# Designing an antibody Fv against a MerR-like protein

The target is a MerR-like DNA binding protein from Pedobacter.

Target sequence: MENELITIRDYCVNYAIDPSFIQALEESGLIVLTIIDGNKFLHFEQLMEMDRYVHFHYDLEINIEGIDAIMNLLQKVKHMQHEIEHLKTHIHIHEGH

Starting Fv: VH: EVQLVESGAEVKKPGSSVKVSCKASGYIFFLYDIHWVRQAPGQGLEWMGGIMTLLGKAYYAQKFQGRVTITADESTSTAYMELSSLRSEDTAVYYCARLDFLENDYLDVWGQGTTVTVSS VL: QSALTQPASVSGSLGQSVTISCTGTSSGGRLEYYFSWYQQHPGKAPNLMIYETTRASGVSNRFSGSKSGNTASLTISGLQAEDEADYYCSSPLFRGRLVFGGGTKLTVL

Co-folded model of the target and the binder:
């Protein structure tokens, strides 16, 4: 259980991340942190998601507002792609007979 | 029928440059990063860099910083890798591969590889 | 620099099982949670086999991935001649970067 959590403090120190960036992500609703005894934690399952936001910001120079917009738009695109695949399956069934 | 098709083999002299293309088909190009991985004869896989195709922003392994340029052209769904100041040790097969940057950090589809031979 | 260590070679007999290990260094590895396995036949591109504990599409259920601490394992059961290939583990590094293990040559006896 405790081995599945990393403190935000340790994450930021280990990866040289400004803690204010993590705070901004949380305030924007892009990530939800676990709070235990007043300390904030990432679950290990959140590391991939967090690394993506860090990559967008530090490597690609995208601000928080841009990350939020990109994530929302890409989710819509993925939903439309899924719907297209579903419709193709429906058409294939009809064409099969 | 997701495919990455790379340009043909190249023979180059030391000090020159090479540009390999990687044409994508069968999927939405801007949803995936394109990564470049090379393999020298008898050696393992070496990650060179990648590009976020959505914004055309590239990132590089430190070993290749300053010699490699990775670009993408959304209108043709094609990524490019250019390696300059070639040396004999750059003789390798150069692969492109895609990564779903929203979901994972693994390379699910690979190009067939481009052999680059650097000799005098 | 590779932070992932694989044995250079492993061997097994037809119909048996083999396991290929991949060990990260304690300071940089993400193998506790994130790893992938690639198969490469001579003269061909690598092919994704396993990501974390999930088989890639079309991959035989003879292939399975597991982890314990900072060691990931690829297990191949019911060895067949076509399983003879090179196998690479990979894990994400920080900020979009990737690392590969040195590769393991599997010989089927």
């Amino acid at each position: 259980m405790e081995n599945e959590l990393i403190t935000i403090r340790d994450y930021c120190v280990n990866y040289a991340i400004d803690p204010s960036f993590i705070q901004a992500l949380e305030e924007s609703g892009l990530i939800v942190l676990t709070i235990i005894d007043g300390n904030k934690f990432l679950h290990f399952e959140q590391l991939m998601e967090m690394d993506r936001y860090v990559h967008f910001h530090y490597d690609l120079e995208i601000n928080i507002e841009g990350i939020d917009a990109i994530m929302n738009l890409l989710q819509k695109v993925k939903h439309m792609q899924h719907e297209i695949e579903h419709l193709k399956t429906h058409i294939h069934i009809h064409e099969g007979h | 029928e997701v495919q990455l098709v790379e340009s043909g083999a190249e023979v180059k002299k030391p000090g020159s440059s090479v540009k390999v293309s990687c044409k994508a088909s069968g999927y939405i190009f801007f949803l995936y990063d394109i990564h470049w991985v090379r393999q020298a004869p008898g050696q393992g896989l070496e990650w060179m860099g990648g590009i976020m195709t959505l914004l055309g922003k590239a990132y590089y392994a430190q070993k290749f910083q300053g010699r490699v340029t990775i670009t993408a052209d959304e209108s043709t769904s094609t990524a490019y890798m250019e390696l300059s100041s070639l040396r004999s040790e750059d003789t390798a097969v150069y692969y492109c591969a895609r990564l779903d940057f929203l979901e994972n950090d693994y390379l699910d589809v690979w190009g067939q590889g481009t052999t680059v031979t650097v000799s005098s | 620099q590779s932070a992932l260590t694989q044995p250079a070679s492993v061997s097994g007999s037809l119909g048996q099982s083999v396991t290929i290990s991949c060990t990260g260094t304690s300071s940089g590895g993400r193998l506790e949670y994130y790893f992938s396995w690639y198969q490469q036949h001579p003269g061909k591109a690598p092919n994704l086999m396993i990501y974390e504990t999930t088989r890639a599409s079309g991959v035989s259920n003879r292939f399975s991935g597991s982890k314990s601490g900072n060691t990931a394992s690829l297990t191949i059961s019911g060895l067949q001649a076509e399983d003879e290939a090179d196998y690479y583990c990979s894990s994400p590094l920080f900020r979009g970067r990737l690392v590969f293990g040195g590769g393991t040559k599997l010989t089927v006896l």

Every structure described here is computed, and every gain, loss or unchanged outcome is an estimate rather than a measurement.

## 1. L:Gly96His

L:Gly96, in CDR-L3, only grazes target His55. (H: and L: mark the binder's heavy and light chains, target residues have no prefix, and each chain is numbered sequentially.) With histidine here, predicted affinity rises, and the variant replaces the starting Fv as the reference.

L:His96 rests against His55, and its backbone hydrogen-bonds to Asp51. The H:Glu103 backbone also gains a hydrogen bond to Arg52, while L:Tyr34 loses Leu47. The imidazole ring probably fills space that glycine leaves empty.

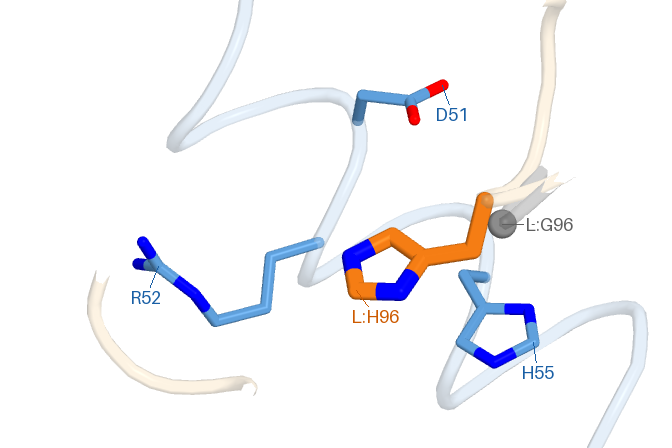
L:Gly96His near Asp51, Arg52 and His55, with the old residue gray, the new one orange and target residues blue. These views use one predicted model apiece and draw its polar contacts as dashes; the description keeps to bonds found in a majority of the models.

## 2. L:Tyr33Ile

L:Tyr33, in CDR-L1, has no stable contact with the target. The swap is predicted to be tolerated, and the reference stays. Isoleucine reaches Leu47, but this added nonpolar contact seems to be worth little.

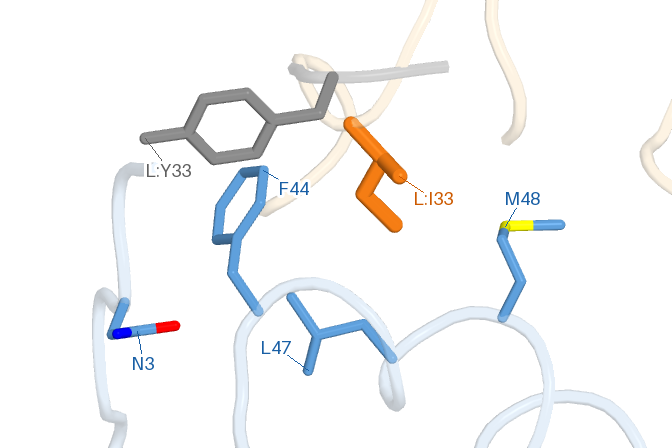
L:Tyr33Ile with target Phe44, Leu47 and Met48.

## 3. H:Met52Gly

H:Met52, in CDR-H2, lies against a hydrophobic patch formed by Phe56, Leu60 and Ile70. The variant scores below the reference. Glycine makes no lasting contact there, although L:Leu31 picks up Tyr15 elsewhere. Removing the whole side chain may leave the patch uncovered or make the loop too flexible.

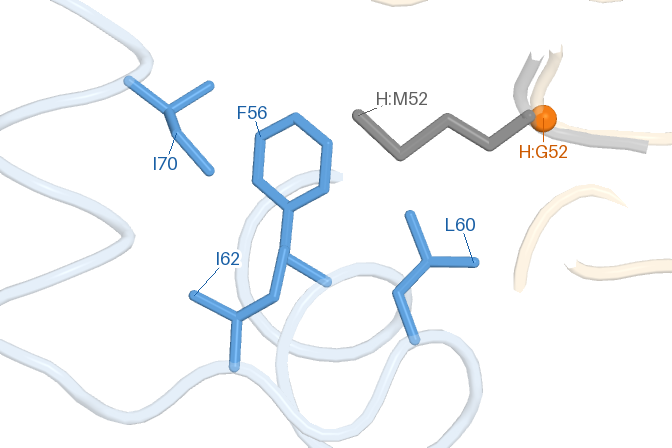
H:Met52Gly with target Phe56, Leu60, Ile62 and Ile70.

## 4. H:Leu102Ile/L:Arg97Trp

H:Leu102, in CDR-H3, touches Met71, Leu74 and Lys78, and its backbone hydrogen-bonds to Arg52. L:Arg97, in CDR-L3, forms a salt bridge with Asp59. Predicted affinity falls sharply.

The complex cannot be modelled reliably, so the new contacts are unknown. Tryptophan cannot supply the charge that pairs with Asp59, a plausible cause, but this trial alone does not separate the swaps.

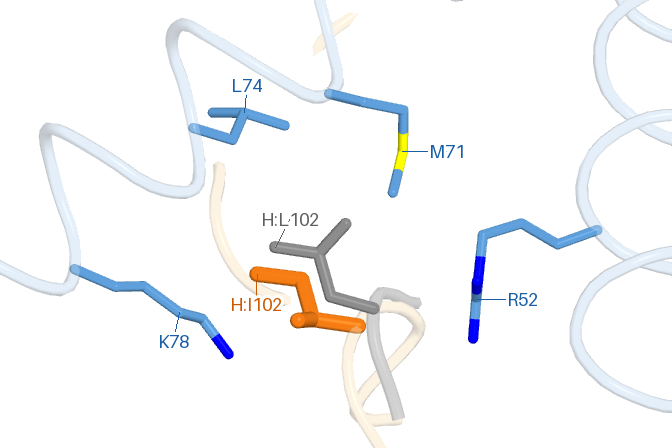
H:Leu102Ile, laid onto the reference pose, with target Arg52, Met71, Leu74 and Lys78.

## 5. H:Ile28Leu/H:Leu102Ile

H:Ile28, in CDR-H1, touches Gln81, while H:Leu102 sits against Met71, Leu74 and Lys78. The pair scores about level with the reference and is not kept.

H:Leu28 still meets Gln81. H:Ile102 keeps Leu74 and the backbone bond to Arg52 but loses Met71 and Lys78. Since isoleucine appears acceptable here, L:Arg97Trp becomes the likelier cause of the fall in trial 4.

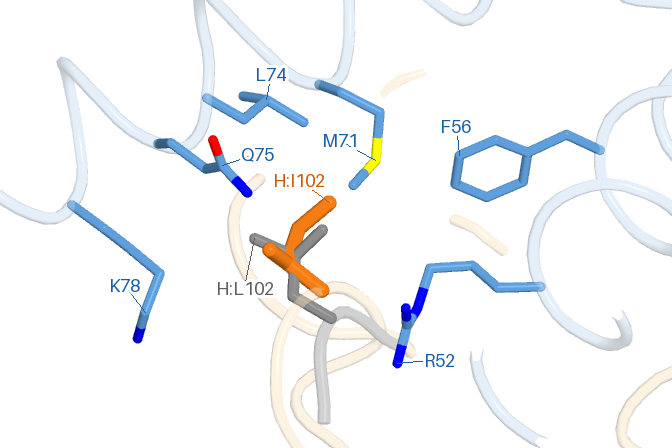
H:Leu102Ile with target Arg52, Met71, Leu74 and Lys78.

## 6. L:Tyr34Ile

L:Tyr34, in CDR-L1, hydrogen-bonds to the Phe44 backbone and leans on Met48. Predicted affinity is essentially unchanged, so the reference stands.

Isoleucine retains Met48 without the hydrogen bond, which suggests that the hydroxyl is dispensable. Elsewhere H:Tyr59 gains Leu60, and H:Glu103 loses its backbone bond to Arg52.

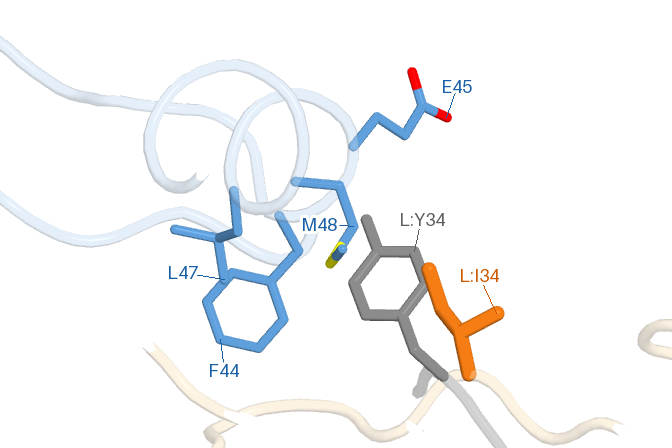
L:Tyr34Ile with target Phe44, Leu47 and Met48.

## 7. H:Phe101Asp

H:Phe101, in CDR-H3, contacts Phe56 and Leu74, with a backbone hydrogen bond to Arg52. The swap is predicted to be severely damaging, and no dependable binding geometry emerges. A short carboxylate probably cannot replace a ring against these nonpolar residues, since burying an unpaired charge is costly.

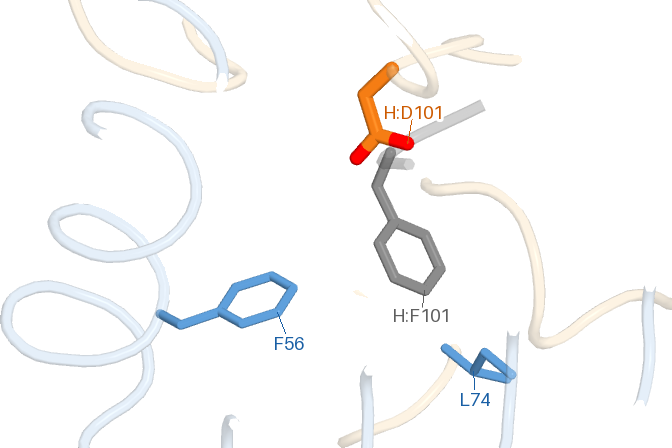
H:Phe101Asp, laid onto the reference pose, with target Phe56 and Leu74.

## 8. H:Leu31Tyr

H:Leu31, in CDR-H1, rests on Val77 and Lys78 along a target helix. Predicted affinity falls. Tyrosine touches Leu74 and Lys78 but not Val77, and H:Leu102 loses Lys78. The larger ring may disturb how neighbouring loops share this helix.

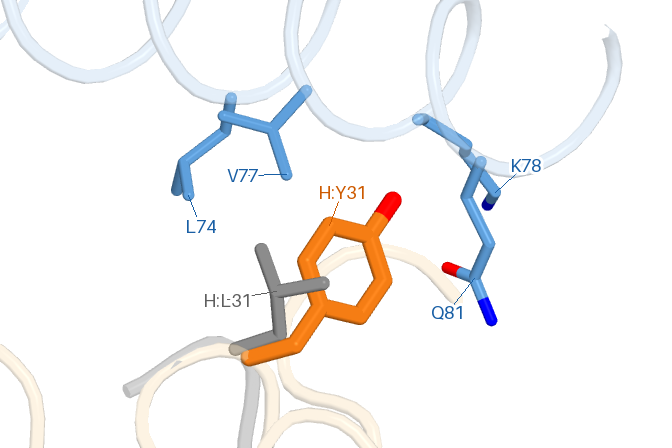
H:Leu31Tyr with target Leu74, Val77, Lys78 and Gln81.

## 9. L:Leu31Asp/L:Arg97Lys

L:Leu31, in CDR-L1, touches Leu47, and L:Arg97 pairs with Asp59. Together the swaps score below the reference.

Neither new residue holds a contact, although L:Arg30 gains Leu47 and L:Tyr34 settles against Phe44. Lysine keeps the positive charge but may lack arginine's reach and geometry, while aspartate is a poor partner for leucine. Either change could explain the decline.

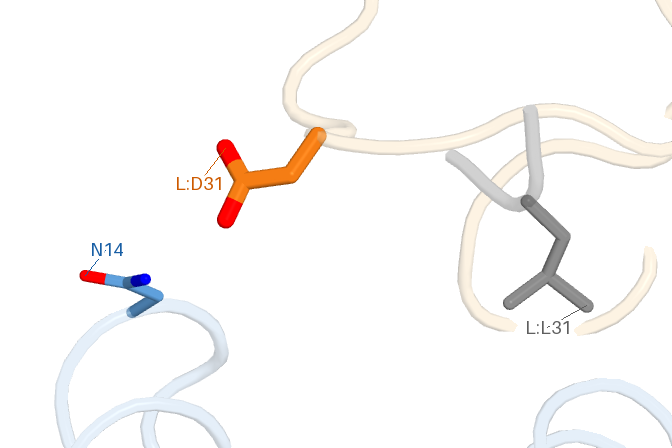
L:Leu31Asp with target Asn14, the old binder laid onto the new pose.

## 10. H:Asp100Arg

H:Asp100, in CDR-H3, forms a salt bridge with Lys78. Reversing its charge is predicted to be damaging.

Arginine hydrogen-bonds to Gln81 instead, while H:Met52 loses Phe56, H:Leu54 loses Leu74 and H:Leu102 loses Lys78. The new bond apparently cannot repay the broken charge pair and looser packing.

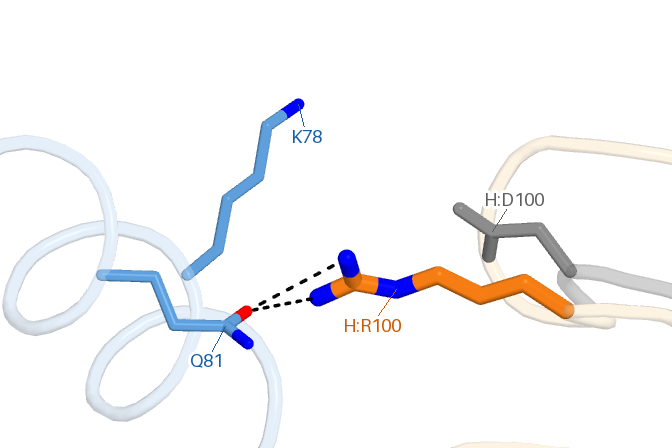
H:Asp100Arg with target Lys78 and Gln81.

## 11. L:Arg95Pro

L:Arg95, in CDR-L3, touches Val54, forms a salt bridge with Asp59 and hydrogen-bonds through its backbone to Asp51 and His55. The variant scores far below the reference and cannot be placed on the target with confidence.

Proline removes both the charge and the backbone NH, and it restricts the loop's shape. Any of these could matter.

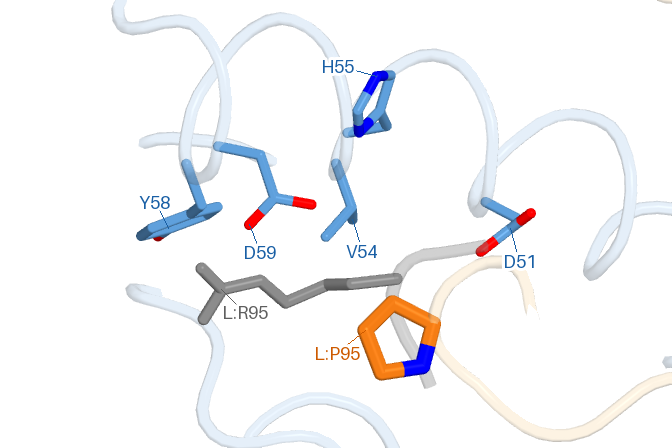
L:Arg95Pro with target Asp51, Val54, His55 and Asp59.

## 12. L:Tyr34Ile/L:Arg97Met

L:Tyr34 engages Met48 and the Phe44 backbone, and L:Arg97 pairs with Asp59. Predicted affinity falls steeply.

L:Ile34 touches Phe44 and Met48, whereas L:Met97 finds no stable partner. Because L:Tyr34Ile alone is tolerated in trial 6, losing the arginine and its salt bridge is the likely cause.

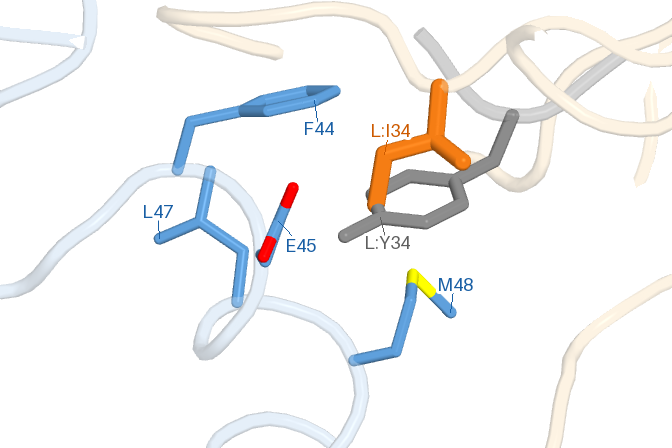
L:Tyr34Ile with target Phe44, Glu45, Leu47 and Met48.

## 13. L:Phe94Met

L:Phe94, in CDR-L3, sits among Tyr15, Ile17 and Val54. Methionine scores below the reference.

It reaches the same residues, perhaps less snugly than a flat, rigid ring. Indirect effects may also count: L:Arg30 loses a salt bridge with Asp51 and L:Pro92 loses Met48, though L:Arg95 gains packing against His55.

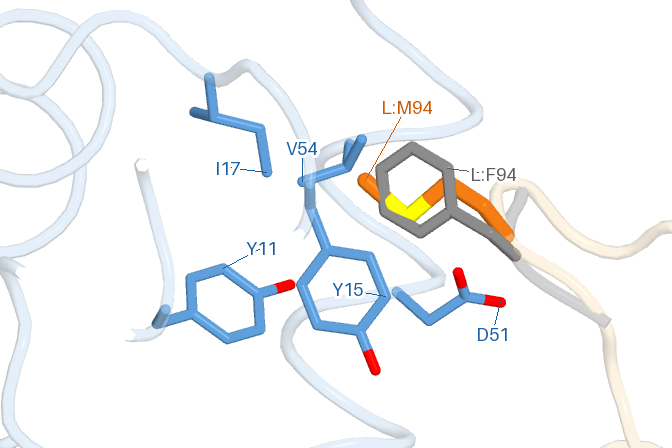
L:Phe94Met with target Tyr15, Ile17 and Val54.

## 14. L:Pro92Val

L:Pro92, in CDR-L3, touches Met48. The swap is predicted to be advantageous and joins L:Gly96His in the reference.

Valine has no persistent target contact in this model. H:Tyr59 gains Leu60, but H:Glu103 loses its backbone bond to Arg52, and L:Arg95 loses Val54 and its backbone bond to His55. These contacts do not explain the gain; relief of proline's constraint on the loop is one possibility.

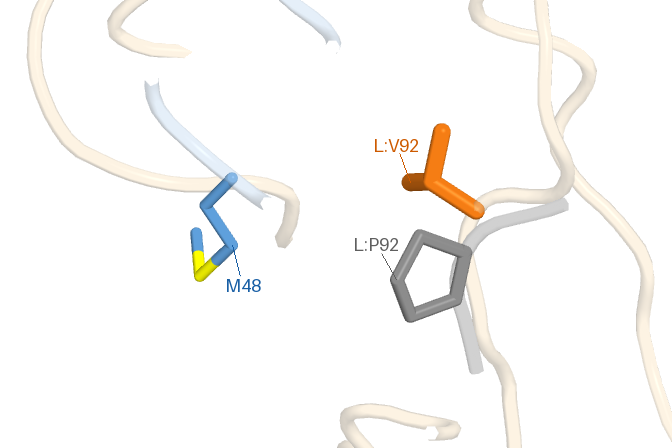
L:Pro92Val with target Met48.

## 15. H:Leu102Gln

H:Leu102 contacts Met71, Leu74 and Lys78, and bonds to Arg52 through its backbone. Predicted affinity falls by a wide margin.

The binder shifts on the target, and glutamine retains only Leu74. H:Leu31 gains Lys78, but L:Glu32 loses Phe44 and L:Tyr34 loses its hydrogen bond to that residue's backbone. A polar amide seems ill suited to this largely hydrophobic helix face.

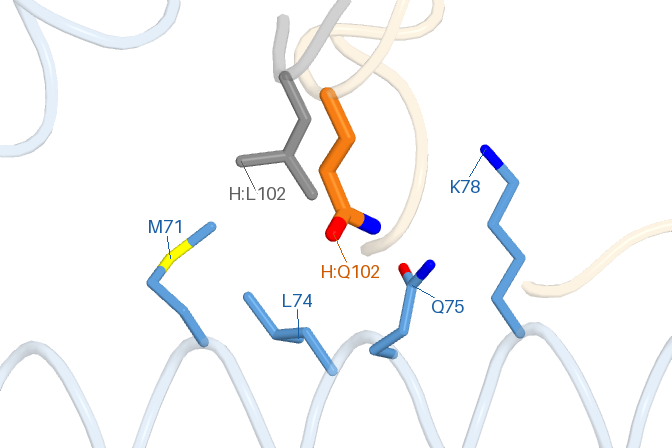
H:Leu102Gln with target Met71, Leu74 and Lys78, the old binder laid onto the new pose.

## 16. H:Met52Ala/L:Leu93Gly

H:Met52 covers Phe56, Leu60 and Ile70, while L:Leu93, in CDR-L3, has no regular target partner. The pair scores above the reference, and both swaps are carried forward.

H:Ala52 keeps Leu60, and L:Gly93 just brushes Asp51. H:Leu55 gains Leu60, and H:Lys57 trades its bond to the Leu60 backbone for a salt bridge with Glu61. H:Leu31 takes up Lys78 as H:Leu102 releases it, and H:Phe101 loses its backbone bond to Arg52.

Unlike glycine in trial 3, alanine may preserve a foothold while letting CDR-H2 resettle. Alternatively, L:Gly93 may help by relaxing CDR-L3. Neither swap is tested alone, so neither can take the credit.

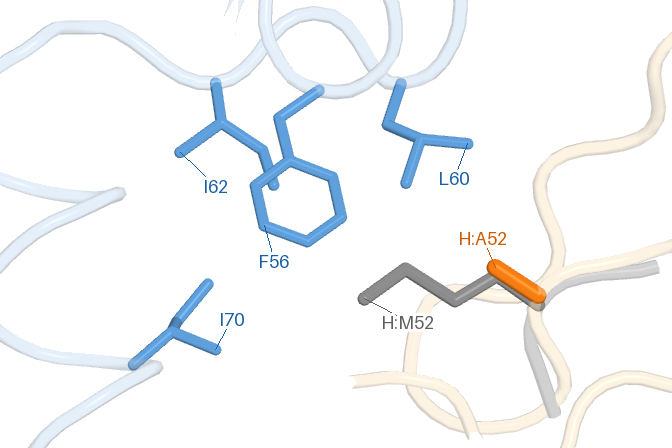
H:Met52Ala with target Phe56, Leu60, Ile62 and Ile70.

## 17. H:Phe30Tyr/H:Leu102Phe

H:Phe30, in CDR-H1, lies against Leu74 and Val77. H:Leu102 now touches Met71 and Leu74 and keeps its backbone bond to Arg52. The combination is predicted to be highly damaging.

H:Tyr30 holds no contact, and H:Phe102 meets Leu74 and Lys78 but loses Met71 and Arg52. H:Leu31 also loses Lys78, and H:Phe101 loses Ile70. Added bulk may crowd this helix face, though the share of each swap is unknown.

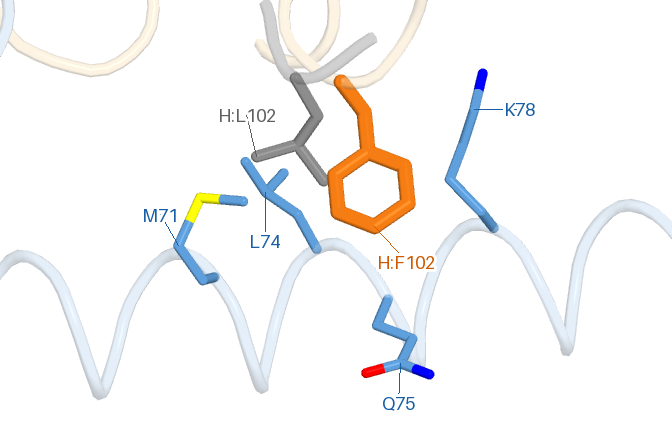
H:Leu102Phe with target Met71, Leu74, Gln75 and Lys78.

## 18. L:Gly29Asp

L:Gly29, in CDR-L1, makes no sustained target contact. The variant scores about the same as the reference and is not adopted. Aspartate also stays clear of the target, which probably explains the neutral result. Arg52 exchanges its hydrogen bond with the H:Glu103 backbone for one with H:Asn104.

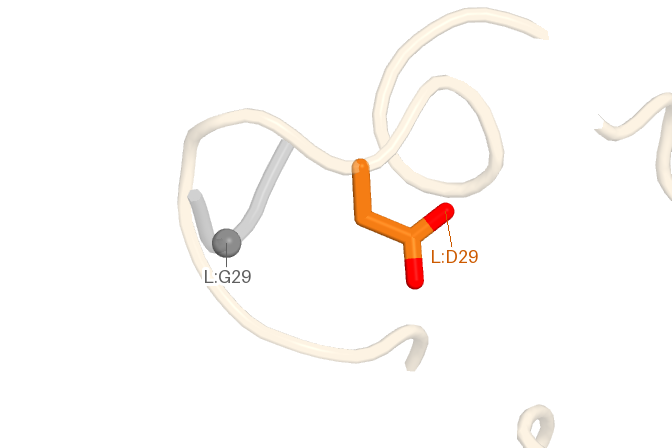
L:Gly29Asp, the old binder laid onto the new pose, with no target residue near enough to draw.

## The final design and what the target wants

The best design comes from trial 16 and carries H:Met52Ala/L:Pro92Val/L:Leu93Gly/L:Gly96His. Its predicted affinity is far above that of the starting Fv, and its interface is modelled with moderate confidence.

Final Fv: VH: EVQLVESGAEVKKPGSSVKVSCKASGYIFFLYDIHWVRQAPGQGLEWMGGIATLLGKAYYAQKFQGRVTITADESTSTAYMELSSLRSEDTAVYYCARLDFLENDYLDVWGQGTTVTVSS VL: QSALTQPASVSGSLGQSVTISCTGTSSGGRLEYYFSWYQQHPGKAPNLMIYETTRASGVSNRFSGSKSGNTASLTISGLQAEDEADYYCSSVGFRHRLVFGGGTKLTVL

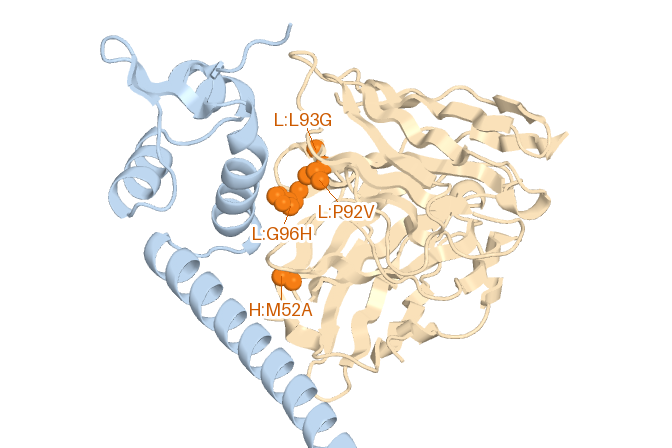
The final complex, with the target pale blue, the binder pale orange and side chains that differ from the start as orange spheres.

On the heavy chain, the predictions favor well-fitted hydrophobic side chains against Phe56 and the helix face from Ile70 to Val77. That means the ring of H:Phe101, leucine or isoleucine at H:102, leucine over tyrosine at H:31, and probably phenylalanine at H:30. Beside them, acidic H:Asp100 complements Lys78. Alanine can serve at H:52, at least alongside L:Gly93.

On the light chain, CDR-L3 appears to matter most. The predictions favor aromatic L:Phe94 against Tyr15, Ile17 and Val54, histidine at L:96 beside Asp51 and His55, and arginines at L:95 and L:97 facing Asp59. Valine is preferred to proline at L:92, while L:29, L:33 and L:34 tolerate the single swaps tried.

The predictions argue against charged or polar side chains at H:101 and H:102, extra bulk around Leu74, a positive charge at H:100, glycine at H:52, and replacing either arginine that pairs with Asp59.